The starting design is an 80-residue minibinder with four helices and a short strand. Its strand pairs with a strand of the target, a WYL domain-containing protein from Bacillaceae, while its helices lean on the adjoining sheet. The structures here are models, and every effect on binding is computed from them rather than measured.

Target sequence: MHQLLNRSMIEHLPLEIIYHARDQSISQRLIRVIRMEEACCVAYCYTRKQVRTFRWDGILAVAVFRKNKGTEKRSGA

Starting design: MSEEELSEEMRKFIVGFAELIKEELKSGRKISVEEALEETAKKYGLTGVVFNVKAFEELFKKEPGAKEKLVEAFEKIIES

In silico complex, binder last:
């Protein structure tokens, strides 16, 4: 998981995560990692259109976000 | 219009894992979080999803009914 988040930061890859917040909500988020810290990452959250922090222990699942229809893929970004 | 568009792979994970947990709750048979995640991934061919097994384990330990709450949350994600 940490390796995929690091790739997002380096390669500017958008990620799809399932996140468990401290208020006990569980939600899907689309993010791009800006930097990684000891207990969390700082990422731009496309869902909320703002920069947010995401604790490692709250990230349940992560995948590279891929558009289902690829007239143009995110190659080269 | 689809601001919260889920990838097909993540959608399959959410639906499949919720169904497996519901079956576990009904039957009373216990399966480890790691096994449940692996079974879901194998059933739906989820090669691109990376799971945080420890985070899931902590989630299920937090309180009684945590599994039911996760199923409800996953169903809400799919509903929207």
């Amino acid at each position: 998981m940490h390796q995929l988040l690091n790739r997002s930061m380096i390669e500017h890859l958008p990620l799809e995560i399932i996140y468990h917040a401290r208020d006990q909500s569980i939600s899907q988020r689309l993010i791009r990692v800006i930097r990684m810290e000891e207990a969390c990452c700082v990422a731009y959250c496309y869902t909320r259109k703002q920069v947010r922090t995401f604790r490692w222990d709250g990230i349940l699942a992560v995948a590279v976000f891929r558009k289902n229809k690829g007239t143009e893929k995110r190659s080269g970004a | 219009m689809s601001e919260e568009e889920l990838s097909e792979e993540m959608r399959k994970f959410i639906v499949g894992f919720a169904e497996l947990i519901k079956e576990e709750l009904k039957s009373g048979r216990k399966i480890s979080v790691e096994e449940a995640l692996e079974e879901t991934a194998k059933k739906y061919g989820l090669t691109g999803v990376v799971f945080n097994v420890k985070a899931f384990e902590e989630l299920f330990k937090k309180e009684p009914g945590a599994k039911e709450k996760l199923v409800e949350a996953f169903e809400k994600i799919i509903e929207s």

In the paired strands, binder Val50 and Asn52 form backbone hydrogen bonds with target Val62 and Leu60. Binder Met10, Ile14 and Phe74 cover target Ile18, and the last helix lies over target Ile26. Binder Ser7 hydrogen-bonds to target Glu16. This design is our first running best.

What happens with Glu57Gln, given that binder Glu57, in the third helix, has no lasting contact with the target?

Result: The replacement is predicted to be neutral and is not kept. Glutamine finds no partner either, so this charge probably matters little to the interface.

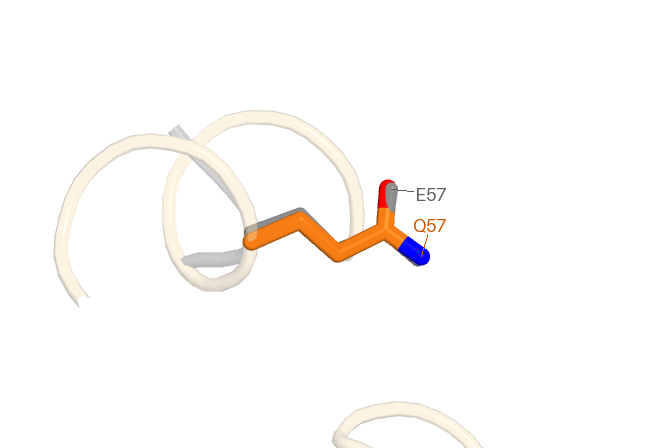
Glu57Gln, with the old side chain gray and the new one orange; target residues, blue in close-ups, are too distant to appear here. Dashes in these pictures mark polar contacts in a single prediction; some don't hold up in repeat predictions, and the text doesn't count them.

What about Leu6Ile + Met10Trp + Leu59Gln + Lys62Gln? Binder Leu6, in the opening loop, touches target Gln28, and Met10, in the first helix, covers target Glu16 and Ile18. In the third helix, Leu59 meets target His20, while Lys62 grazes target His20 and Gln24.

Result: Predicted binding is weaker, and the mutant is dropped. Tryptophan spreads as far as target Ala61 through Ala63, Ile6 turns to target Phe65 and Arg66, and Gln59 hydrogen-bonds to target His20. Burying a polar amide may cost more than it returns, but no single replacement can be blamed.

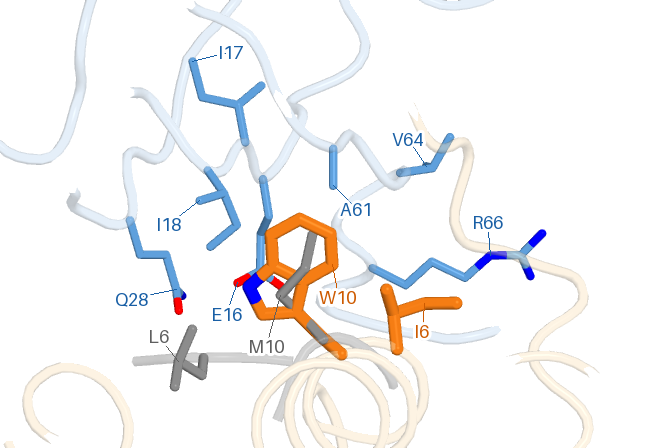
Met10Trp and Leu6Ile with target Glu16, Ile17, Ile18, Gln28, Ala61, Val64 and Arg66.

What does one extra carbon do in Val50Ile? Binder Val50 sits in the paired strand, against target Met1 and Val62.

Result: Predicted binding is essentially unchanged, so valine stays. Isoleucine preserves the backbone pairing and also reaches target Leu4, apparently too small an addition to register here.

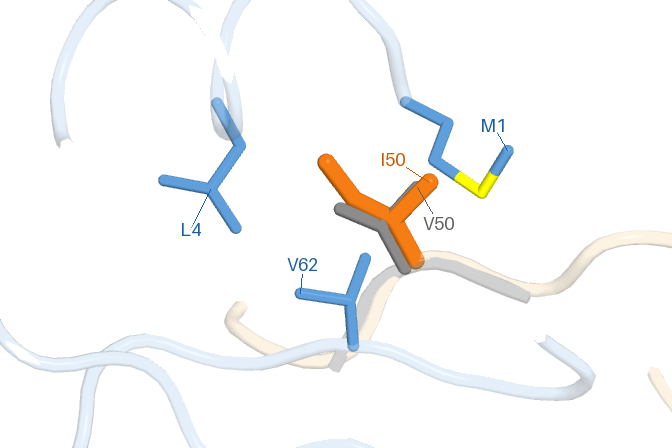
Val50Ile beside target Met1, Leu4 and Val62.

How does Glu5Tyr fare? Binder Glu5, in the opening loop, only brushes target Glu16, Gln28, Phe65 and Asn68.

Result: The predicted effect is positive, and this becomes the running best. Tyr5 rests against target Leu30, Tyr46 and Thr47, and its backbone hydrogen-bonds to target Gln28. Binder Ser7 also picks up target Phe65, and binder Ile77 reaches target Gln28. The ring probably anchors the loop on a partly nonpolar patch that suits glutamate poorly.

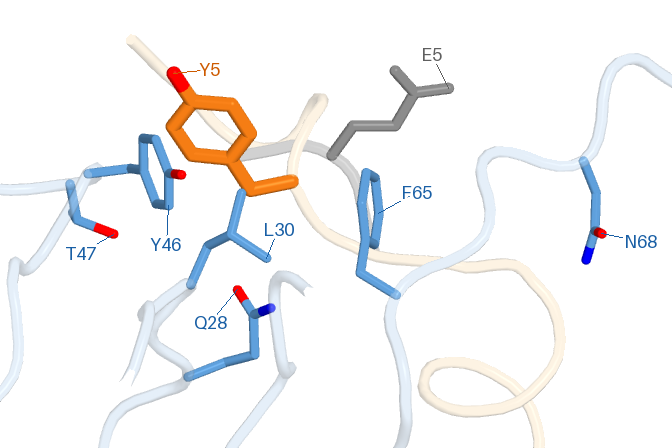
Glu5Tyr among target Gln28, Leu30, Tyr46, Thr47, Phe65 and Asn68.

Does Ser2Pro make a difference? Binder Ser2 lies near the chain's tip, without a regular target partner.

Result: There is no clear predicted gain or loss, and serine remains. Proline restricts the backbone, but it too stays free of the target, which may explain the indifference.

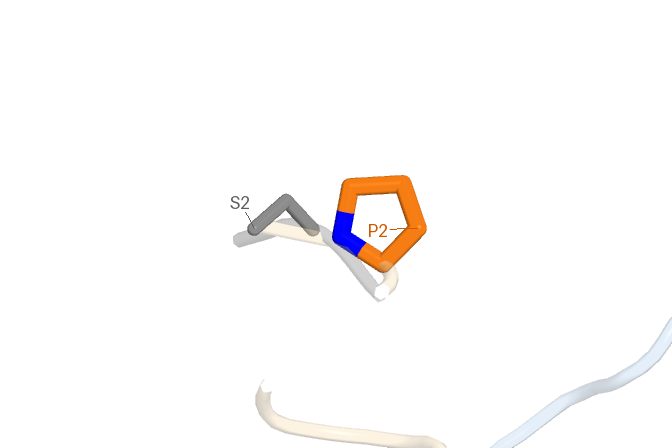
Ser2Pro, with no target residue near enough to draw.

What would you expect of Glu39Ile + Glu63Asp + Leu70Ile + Glu79Asn? Binder Leu70, in the last helix, touches target Ile26. The glutamates, in the second helix, a loop and the last helix, make no sustained target contact.

Result: The set is predicted to be neutral and is left behind. Ile70 still meets target Ile26, and Asp63 only skims target Gln24, suggesting that the interface is largely conserved.

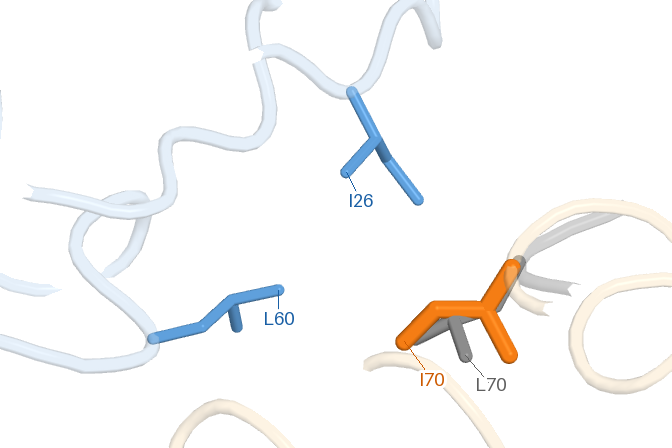
Leu70Ile with target Ile26 and Leu60.

And Glu9Ile + Met10Leu, both in the first helix? Binder Glu9 has no settled partner, whereas Met10 lies on target Glu16 and Ile18.

Result: Predicted binding holds about level, so the running best stands. Leu10 keeps methionine's partners, Ile9 finds none, and binder Phe13 and Phe51 settle onto target Ile18 and Ala61, respectively. A nonpolar chain of similar size seems sufficient at position 10.

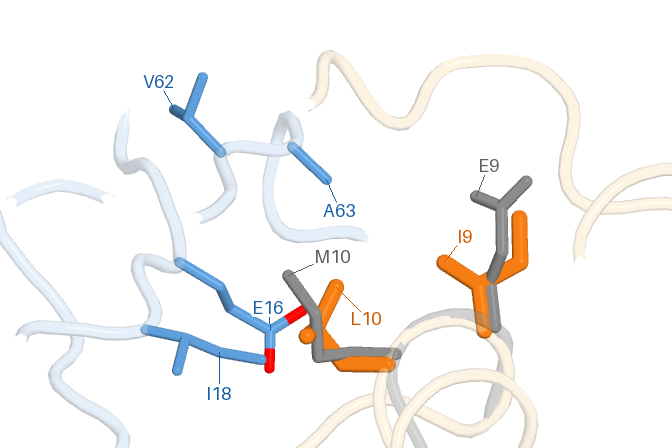
Met10Leu and Glu9Ile with target Glu16, Ile18, Val62 and Ala63.

What follows from Tyr5Phe + Asn52Gln + Phe56Ile + Ile77Leu? Binder Tyr5 covers target Leu30, Tyr46 and Thr47, and Asn52 hydrogen-bonds to the backbone of target Trp56, Ile59 and Leu60. Phe56, in the third helix, touches target Leu60, and Ile77, in the last, touches target Ser27 and Gln28.

Result: The predicted loss is large, and none is kept. Gln52 and Ile56 retain their partners, but Phe5 loses tyrosine's packing, Leu77 leaves target Gln28, and binder Ile14 and Phe74 come off target Ile18. Modest changes of shape may add up to a poor fit.

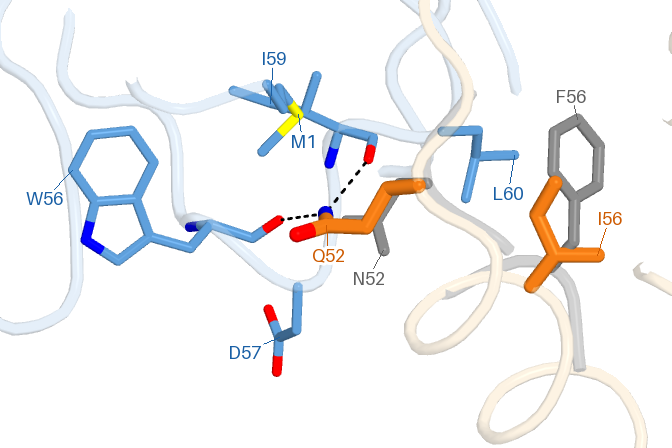
Asn52Gln and Phe56Ile with target Met1, Trp56, Asp57, Ile59 and Leu60.

Where does Gly48Leu + Phe56Tyr + Leu59Met + Ala73Trp lead? Binder Gly48, in the loop before the strand, grazes target Val62 through Val64. Phe56 and Leu59 share target Leu60, Leu59 also meets target His20, and Ala73, in the last helix, faces target Ile26.

Result: Predicted binding is much weaker, so we set this aside. Trp73 spans target Ile18 and Ile26 through Gln28 and hydrogen-bonds to the Ile26 backbone. Tyr56 and Met59 keep the old partners and Leu48 remains peripheral, but binder Tyr5 loses target Leu30 and Thr47. Perhaps the combined bulk disturbs the seating.

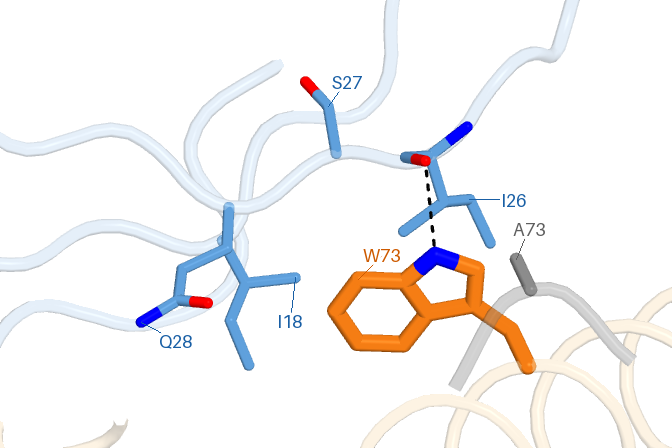
Ala73Trp with target Ile18, Ile26, Ser27 and Gln28.

How about Glu9Asn + Met10Tyr + Phe51Ile + Ala73Val? Binder Glu9 is unengaged, Met10 covers target Glu16 and Ile18, Phe51 in the strand brushes target Leu60 and Ala61, and Ala73 meets target Ile26.

Result: The mutant is predicted to be strongly deleterious and is discarded. Tyr10 adds target Ala63, but the binder shifts, and its Tyr5 loses target Leu30, Thr47 and the hydrogen bond to Gln28. Larger residues at 10 and 73 could be displacing it, though neither is tested alone.

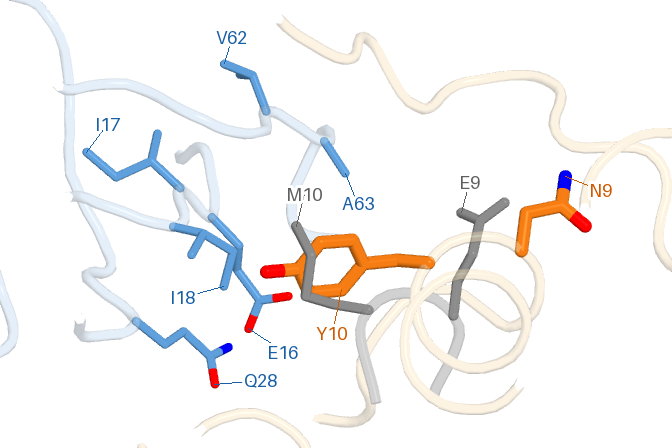
Met10Tyr and Glu9Asn with target Glu16, Ile17, Ile18, Gln28, Val62 and Ala63.

What does Ile14Leu + Phe56Ile do? Binder Ile14, in the first helix, rests on target Ile18, and Phe56 on target Leu60.

Result: The predicted effect is neutral, and the pair is not adopted. Both contacts survive, with some rearrangement nearby, so these sites appear to accept other nonpolar shapes. Phe56Ile alone therefore seems unlikely to explain the earlier large predicted loss.

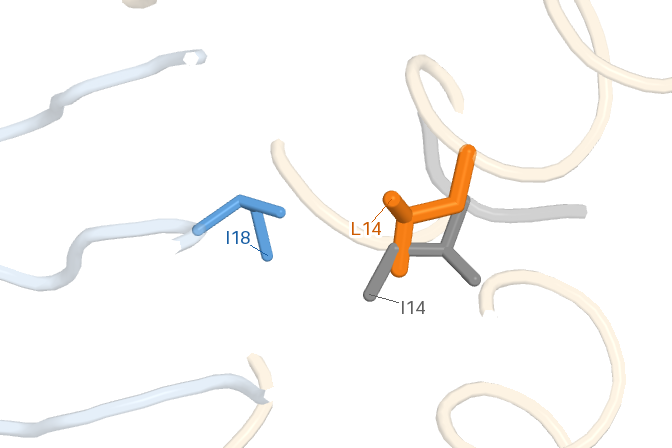
Ile14Leu next to target Ile18.

Which way does Gly48Leu + Phe56Tyr + Glu63Tyr + Ala73Tyr go? Binder Gly48 skims target Val62 through Val64, Phe56 touches target Leu60, Glu63 has no stable partner, and Ala73 touches target Ile26.

Result: The predicted effect is negative, leaving the running best in place. Tyr63 reaches target His20 and Gln24, and Tyr73 lies on target Ser25 and Ile26. These contacts do not explain the outcome. Gly48Leu, Phe56Tyr and an aromatic at 73 again accompany a predicted loss, so all are suspects.

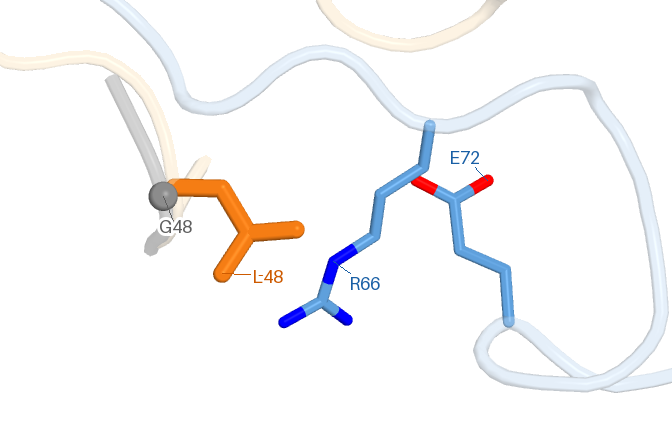
Gly48Leu with target Arg66 and Glu72.

What comes of Phe13Glu + Asn52Val + Leu59Ile + Ile77Trp? Binder Phe13, in the first helix, grazes target Ala61, and Asn52 bonds to the backbone of target Trp56, Ile59 and Leu60. Leu59 contacts target His20 and Leu60, and Ile77 target Ser27 and Gln28.

Result: A large predicted loss rules this mutant out. The binder cannot be placed reliably, so its contacts are unknown. Valine lacks asparagine's hydrogen-bonding amide, and glutamate puts charge where a nonpolar ring was; either might contribute.

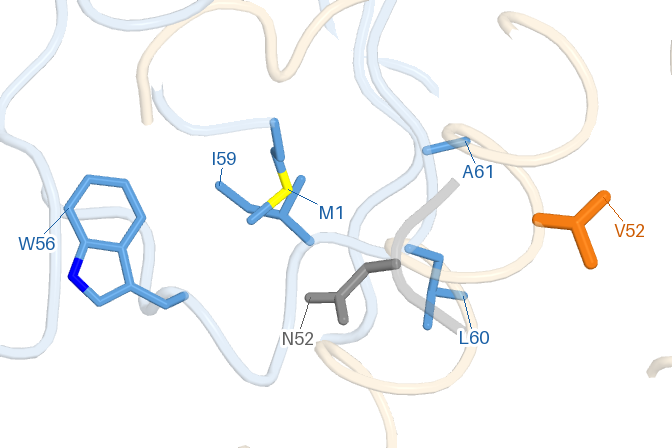
Asn52Val, overlaid on the earlier design's pose, with target Met1, Trp56, Ile59, Leu60 and Ala61.

What about Asn52Arg alone? Besides its hydrogen bonds to the target backbone, binder Asn52 nestles against target Met1 and Leu60.

Result: It is predicted to be deleterious, and asparagine stays. Arginine keeps the hydrogen bonds and the contact with target Met1 but no longer packs against target Leu60. This site probably suits a compact, uncharged donor better than a long, charged one.

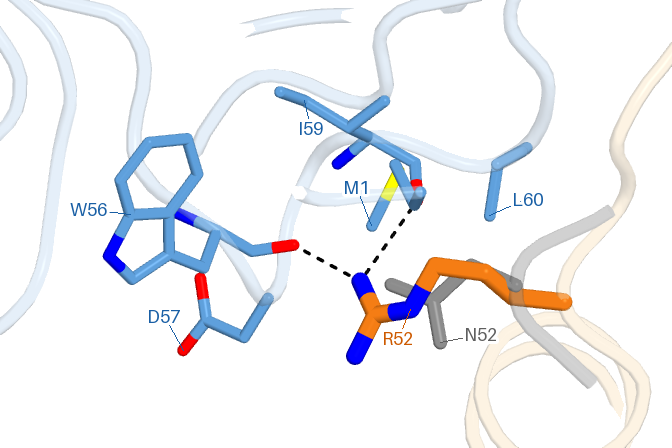
Asn52Arg with target Met1, Trp56, Asp57, Ile59 and Leu60.

How does Glu3Ser + Val50Ile compare? Binder Glu3, in the opening loop, has no persistent target contact. Val50 now touches target Met1 and pairs with the backbone of target Val62.

Result: Predicted binding is stronger, and both replacements enter the running best. Ile50 fits against target Met1, Leu4 and Val62, while Ser3 remains free. Fuller packing may help, but Val50Ile alone is predicted to be neutral in the starting design, so removing the charge at 3, or having Tyr5 present, may matter too.

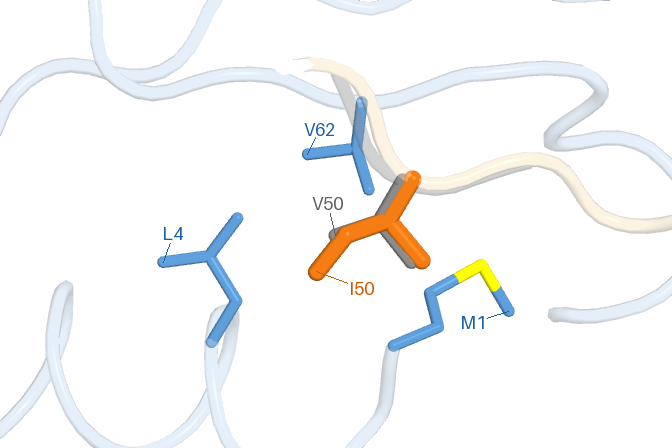
Val50Ile against target Met1, Leu4 and Val62.

What do you make of Met1Asn + Ser2Pro + Lys22Arg + Leu59Met? The binder's own Met1 and Ser2, at its tip, and Lys22, in the first helix, lack regular target contacts. Leu59 leans on target His20.

Result: The combination is predicted to be beneficial and becomes the running best. Met59 bridges target His20, Ile26 and Leu60, while the other new residues stay unengaged. Binder Glu63 now hydrogen-bonds to target His20, and binder Lys69 to target Gln24. Methionine's flexible reach is a plausible contributor, but it is never isolated and also appears in a mutant with a large predicted loss.

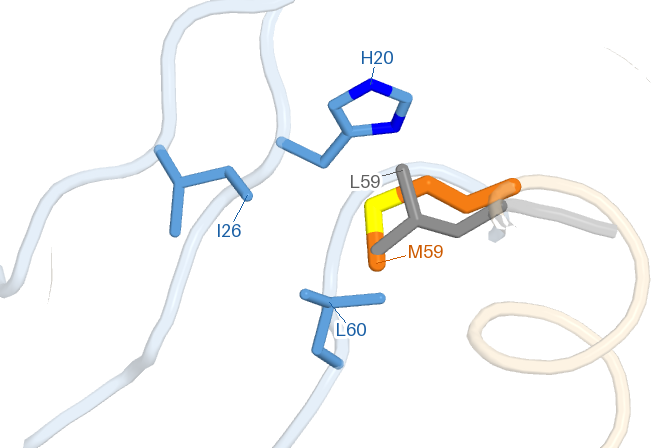
Leu59Met with target His20, Ile26 and Leu60.

This is the best design overall, carrying Met1Asn + Ser2Pro + Glu3Ser + Glu5Tyr + Lys22Arg + Val50Ile + Leu59Met. Its predicted binding is much stronger than the starting design's, and its interface is modelled with confidence.

Final design: NPSEYLSEEMRKFIVGFAELIREELKSGRKISVEEALEETAKKYGLTGVIFNVKAFEEMFKKEPGAKEKLVEAFEKIIES

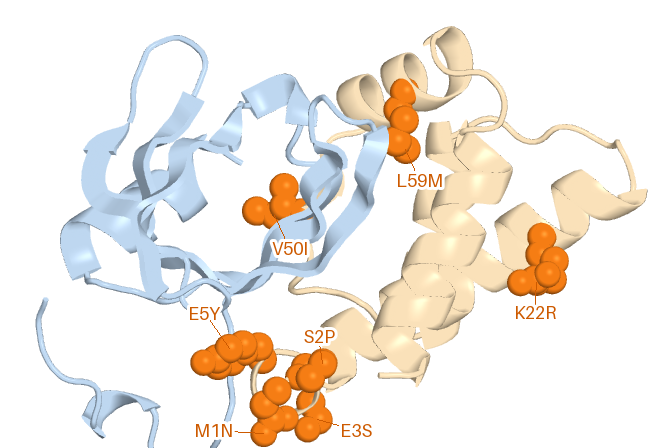
The final complex, with the target pale blue, the binder pale orange and side chains that differ from the start as orange spheres.

So what does this target want? The predictions favor a binder strand paired with target Leu60 and Val62, with a branched nonpolar residue at 50 and asparagine at 52 bonding to the backbone of target Trp56 and Ile59. They favor tyrosine at binder position 5, against target Leu30, Tyr46 and Thr47, the only replacement to give a predicted gain by itself.

Across the sheet, they favor nonpolar side chains at binder positions 10, 14, 56, 59, 70 and 74, covering target Ile18, Ile26 and Leu60, with methionine at 59 and a small alanine at 73. Polar binder residues Ser7, Glu63 and Lys69 supply hydrogen bonds around that patch.

They disfavor arginine at 52 and combinations that loosen the packing at 5. Aromatics at 10, larger residues at 73 and Gly48Leu + Phe56Tyr also look best avoided, although that evidence comes only from combined replacements. Several of those mutants add contacts yet show a predicted loss, so judge a side chain by how the whole binder sits around it.